The target is human Elongator complex protein 6 (ELP6), a subunit of the tRNA-modifying Elongator complex. The site considered here spans a helix, neighbouring strands and flanking loops.

Target sequence: MFVELNNLLNTTPDRAEQGKLTLLCDAKTDGSFLVHHFLSFYLKANCKVCFVALIQSFSHYSIVGQKLGVSLTMARERGQLVFLEGLKSAVDVVFQAQKEPHPLQFLREANAGNLKPLFEFVREALKPVDSGEARWTYPVLLVDDLSVLLSLGMGAVAVLDFIHYCRATVCWELKGNMVVLVHDSGDAEDEENDILLNGLSHQSHLILRAEGLATGFCRDVHGQLRILWRRPSQPAVHRDQSFTYQYKIQDKSVSFFAKGMSPAVL

Starting nanobody: QVQLVESGGGLVQAGGSLRLSCAASGRTFSSYAMAWFRRAPGKEREFVAAISRSGGWTFYTDSVKGRFTISRDHAKNTVSLQMNSLRPEDTAVYYCAADTSGFYLVEPDEYDYWGQGTRVTVSA

Backbone model:
């Protein structure tokens, strides 16, 4: 986990709020460092983690996790981490001669498949275990990333419905947390991307948006992070707060700077 | 660089309707999420409605939900606010605003571009 990001979010693994959806998004840059942050954060918080990885391999997250002080291999072996590897499973699901039920069976469907099997997988992975009572602090669902579902022909409404069911189960019923990544295409004609982003924003407690700089990358600043605090379950009383920082990604850390306070100026 | 110009304000009786329009100049209109805010006398600007970059997502403050409809026209570079069943409490200066984030925001500080405003007065 990135300590400086925890400082900006005023949180630590032992005092994180529960029952919340966090939206991670990026525009014209790679925001995946945020996924690695939350994965390591919740593993260190002793949470039960269900991780739906639709693009990257287990090895990819394991290598980065080691740099952030977690062993994904050990977490999986002890039953803390349930990992669904979409790319590897896609080969098996698409070329399967027999049509067996699978959490990713929507990959076989031509017309935006049914996400109910994936939801059932998540629910089963995170439901309480009687013999394991109080072993894990709370359940967490991570999804990297929901934009893949749109690329596969799912409608934004179907993805929003899936997230709504997950939130009702994981956040409300089980008092756990959710973290999802969505890529912002930046294309006004990409209506499904636009609907998904805004629909998730409405449901989210916290939005972290990584943006490319208007002038492009430089050696000392890699992008801009916007932090938007939301209270979607509260009345229409205005409580939203937004903060913007520039950031620099390093091998094992991320440095953050107030806007206009770059290292090159200091 | 976008300029926003509101029109369509005026005096209307309670229960009446009014349609506001916001004309945008500049070639980046399609890149912006658009919103309407209002300022009643002696109050701060408050959020009214927003429309996403594509027009596929809309959001309304609770007090106007079901009465107001936001829409956009990419060919004409305009955003409109259709206001039905108007109440005296809707009396305000209405402002059009734009932001480059691509999704709706409810905080005035999040919007970089503002119109001059158009006055709406709803008489009893």

Numbering is sequential along each chain, not by an antibody scheme. All structures and binding outcomes are computer predictions, not measurements. Each trial mutates the reference, the best design so far.

Q: The starting nanobody has no reliable placement on ELP6. What's the verdict on W57->Y/L105->M/E107->S, in CDR2 and CDR3?

A: Favourable: predicted binding improves greatly, and this becomes the reference. Y57 rests on target N198 and G199, M105 on target L228, and S107 on target D240. Removing a negative charge beside D240 may help, though no mutation is tested alone.

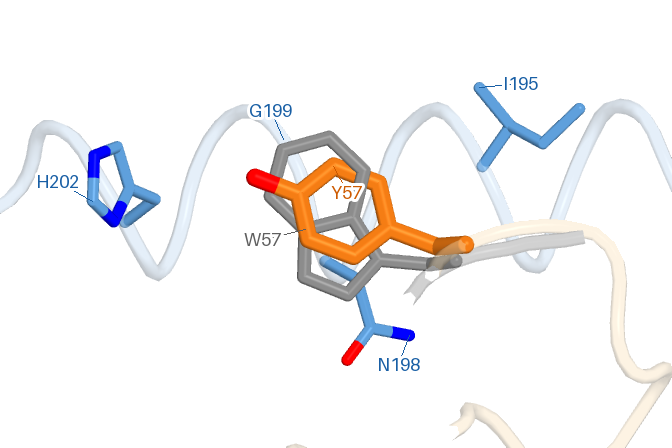
W57->Y beside target N198, G199 and H202, with the old side chain gray, the new orange and target residues blue. In every panel, a dashed line is a polar contact in that particular model; some don't hold up in repeat predictions, and the text doesn't count them.

Q: Binder F59 lies against target H202, S101 makes a backbone hydrogen bond to target R209, and S107 meets target D240. Is F59->Y/S101->Y/S107->H a stronger binder?

A: No, it is predicted to be far weaker. No dependable pose remains, perhaps because the larger side chains crowd the interface.

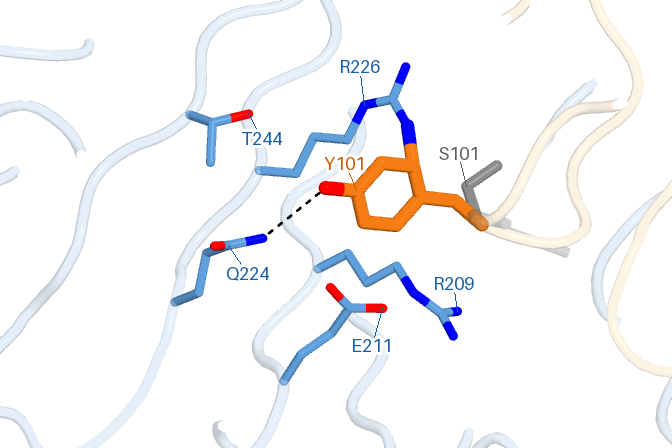
S101->Y with target R209, E211 and R226.

Q: In CDR2, R53 forms a salt bridge with target D184, while G56 grazes the target helix and Y57 rests on it. In CDR3, F103 contacts target L197, S201, I207 and R209. Does R53->H/G56->W/Y57->N/F103->Q enhance binding?

A: No, it sharply reduces predicted binding. The placement becomes uncertain, plausibly through losing the salt bridge and aromatic packing together.

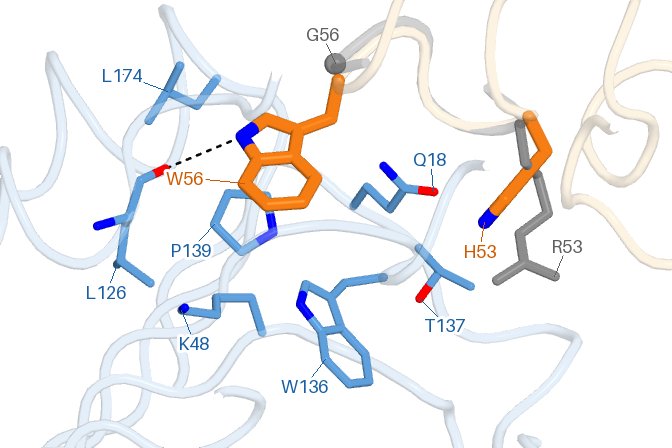
G56->W and R53->H, with the old binder overlaid on the new pose, near target W136, T137 and P139.

Q: Binder S31 has no persistent contact, while M105 and S107 meet target L228 and D240. Is S31->R/M105->L/S107->E a gain-of-affinity combination?

A: No, computed affinity falls. R31 sits near target K28 and E107 near target D240, both like-charge pairings, and L105 only brushes target R226 and L228. Repulsion and looser packing could both contribute.

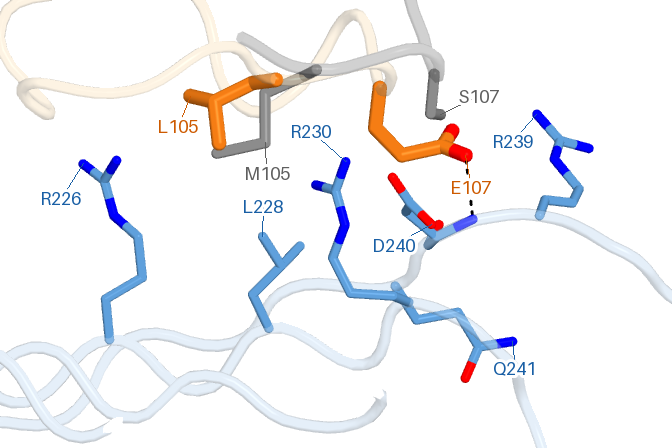
S107->E and M105->L near target R226, L228 and D240.

Q: Binder V106 grazes target R230 and D240, while S31, A33, framework K65 and T100 lack lasting contacts. What's the verdict on S31->Y/A33->V/K65->E/T100->Y/V106->T?

A: Favourable: modelled binding improves, and this becomes the reference. T106 hydrogen-bonds to target D240 through backbone and side chain. Y31 brushes target G186, Y100 brushes target K28 and R209, and V33 and E65 make no steady contact. Binder S107 and P108 now meet target R239, and R53 gains a salt bridge to target D194. Threonine's added hydroxyl is a plausible contributor, but its effect is not isolated.

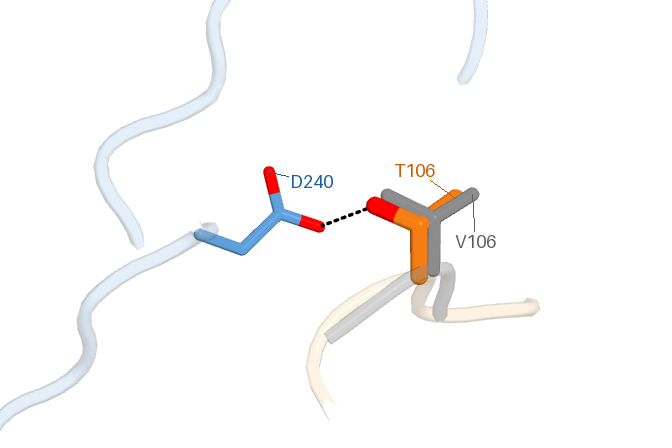
V106->T beside target D240.

Q: In CDR1, R27 has no regular partner and Y31 skims target G186. In CDR3, G102's backbone hydrogen-bonds to target N198. Is R27->F/Y31->R/G102->A a stronger binder?

A: No, it is expected to bind far more weakly. It has no trustworthy pose. Alanine might distort CDR3, but the CDR1 mutations could equally be responsible.

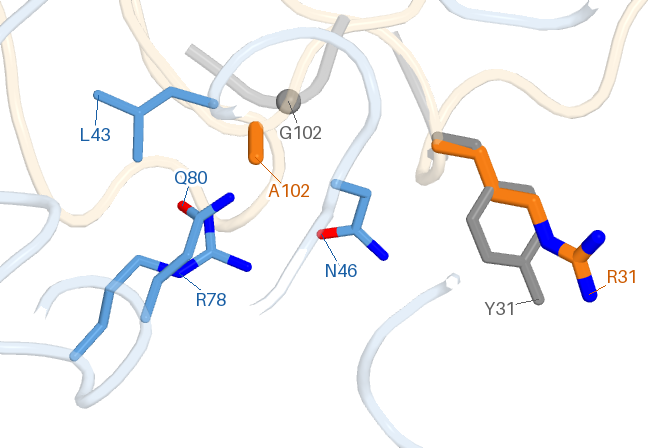
G102->A and Y31->R, with the old binder overlaid on the new pose, near target L43, N46 and R78.

Q: Binder F103 nestles among target N198, S201, I207, R209 and L228. Does F103->Y enhance binding?

A: No, it probably reduces predicted binding. Tyrosine keeps most of those neighbours, exchanging target N198 for L197. The contacts offer no clear explanation.

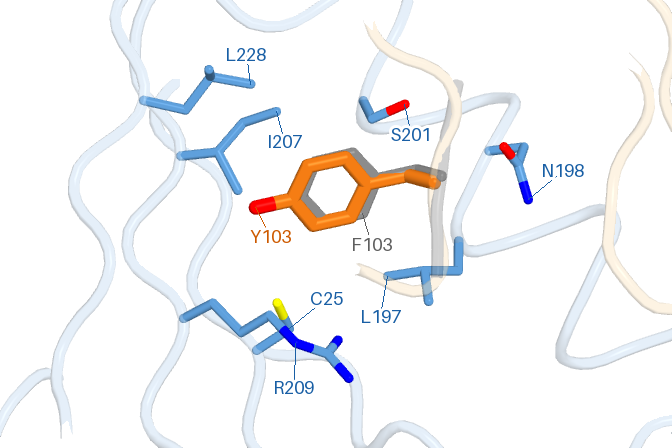
F103->Y among target L197, N198, S201, I207, R209 and L228.

Q: Binder R27 lacks a steady contact, and F103 sits between the target's helix and strands. Is R27->F/F103->Y a gain-of-affinity pair?

A: No, computed affinity drops steeply, and the pose becomes unreliable. Since F103->Y alone keeps a pose, R27->F appears harmful in this background, perhaps by altering CDR1's shape.

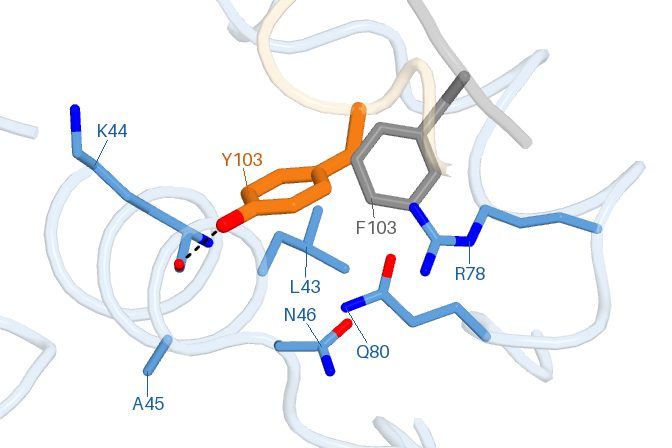
F103->Y, with the old binder overlaid on the new pose, near target K44, N46 and R78.

Q: Binder R27 has no stable partner, and Y31 lightly touches target G186. What's the verdict on R27->F/Y31->R?

A: Unfavourable, with much weaker predicted binding and no settled placement. These CDR1 mutations therefore do not need G102->A to disrupt the modelled complex.

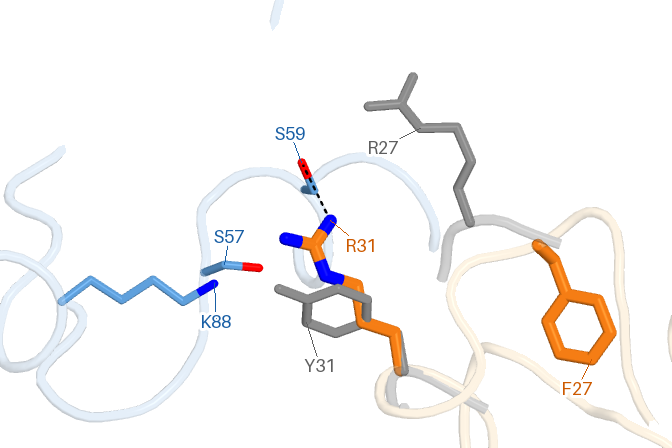
Y31->R and R27->F, with the old binder overlaid on the new pose, near target S57, S59 and K88.

Q: Binder Y100 grazes target K28 and R209, R27 has no consistent contact, and F103 lies between helix and strands. Is R27->F/Y100->T/F103->Y a stronger binder?

A: Yes, it is predicted to be stronger, and becomes the reference. F27 has no steady contact, T100 skims target R209, and Y103 lies against target L197, S201, I207, R209 and L228. Only Y100->T separates this from the much poorer R27->F/F103->Y variant, so restoring threonine is decisive here. Bulky rings at binder positions 27 and 100 may be incompatible, though the target contacts do not show why.

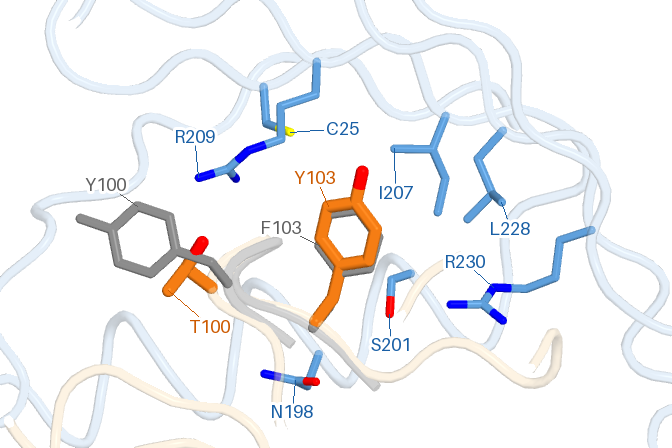
F103->Y and Y100->T with target S201, I207, R209 and L228.

Q: Binder S30 brushes target A188, and Y31 rests against it. Does S30->R/Y31->R enhance binding?

A: No, modelled binding is essentially unaltered, so the reference stays. R30 now leans on target A188, possibly making up for the lost tyrosine, while R31 approaches the like-charged target K28.

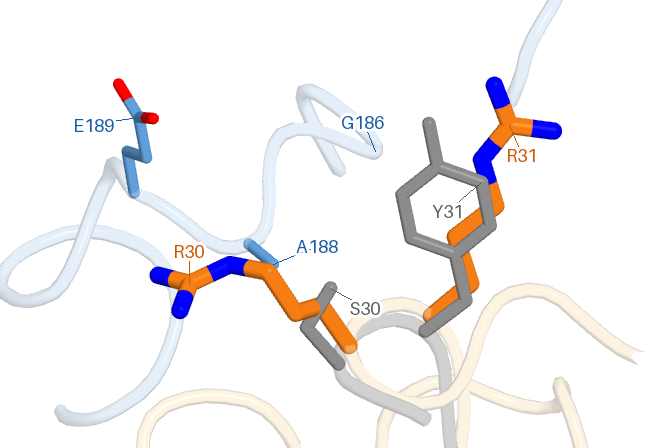
Y31->R and S30->R near target G186, A188 and E189.

Q: Binder S30 just reaches target A188, and CDR3's D109 has no lasting partner. Is S30->R/D109->E a gain-of-affinity pair?

A: No, predicted affinity is about the same, and neither mutation is kept. R30 forms a salt bridge with target E189, as does E109 with target R239. Such pairs may barely repay the cost of displacing water.

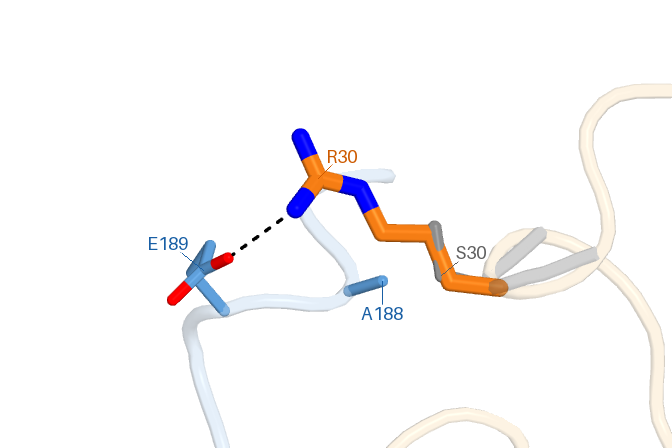
S30->R beside target A188 and E189.

Q: CDR2's F59 lies against target H202. What's the verdict on F59->H?

A: Neutral: computed binding hardly changes, and the reference stands. H59 only grazes target H202. Binder D62 gains contact with target P235 while S107 loses target D240, so small shifts may cancel.

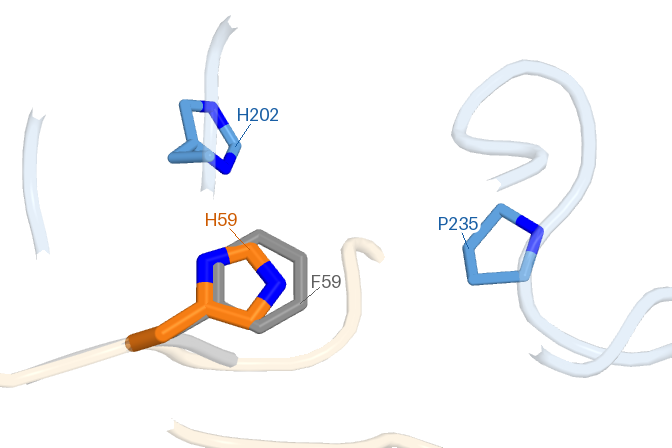
F59->H with target H202 and P235.

Q: Binder S30 skims target A188, Y31 rests on it, and E110 hydrogen-bonds to target S242. Is S30->R/Y31->T/E110->D a stronger binder?

A: No, it is predicted to bind about as well, and is not carried forward. T31 has no steady contact, but R30 covers target A188 and the shorter D110 still bonds to target S242, which may explain the tolerance.

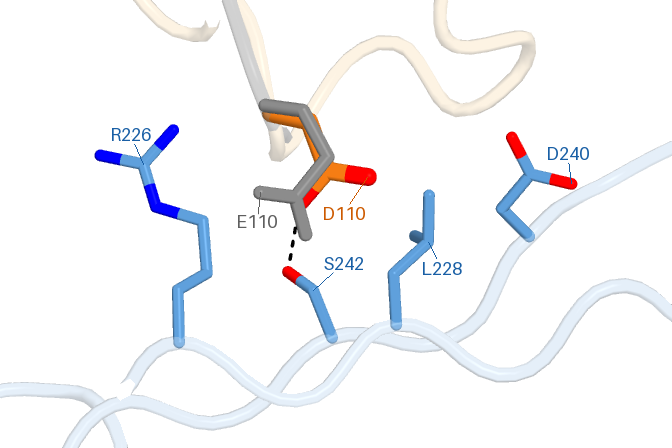
E110->D near target R226, D240 and S242.

The best design is the reference produced by R27->F/Y100->T/F103->Y. It is predicted to bind far better than the start, with moderate confidence in its interface. Relative to the start, it carries R27->F/S31->Y/A33->V/W57->Y/K65->E/F103->Y/L105->M/V106->T/E107->S.

Final sequence: QVQLVESGGGLVQAGGSLRLSCAASGFTFSYYVMAWFRRAPGKEREFVAAISRSGGYTFYTDSVEGRFTISRDHAKNTVSLQMNSLRPEDTAVYYCAADTSGYYMTSPDEYDYWGQGTRVTVSA

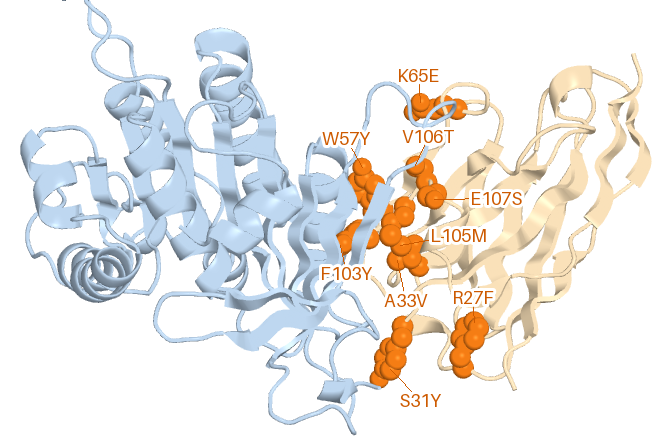
The final complex, with the target pale blue, the binder pale orange and side chains differing from the start as orange spheres.

Q: What does this target want from a binder?

A: The predictions favour aromatic side chains along the target helix: binder Y57 at target N198 and G199, F59 and Y104 at target H202, and a ring at binder position 103 reaching target I207 and L228. Binder S101, G102 and Y104 add backbone hydrogen bonds.

Around that core, they favour polar partners: binder R53 for target D184 and D194, binder S52 and S54 for target D194, and small, uncharged T106 and S107 for target D240. Acidic binder E44 pairs with target R239, and either acid at binder position 110 bonds to target S242.

They disfavour combinations that put an acid beside target D240, enlarge binder positions 101 and 107, strip the rings from 57 and 103, or join F27 with Y100. Extra salt bridges at the rim bring no evident predicted gain.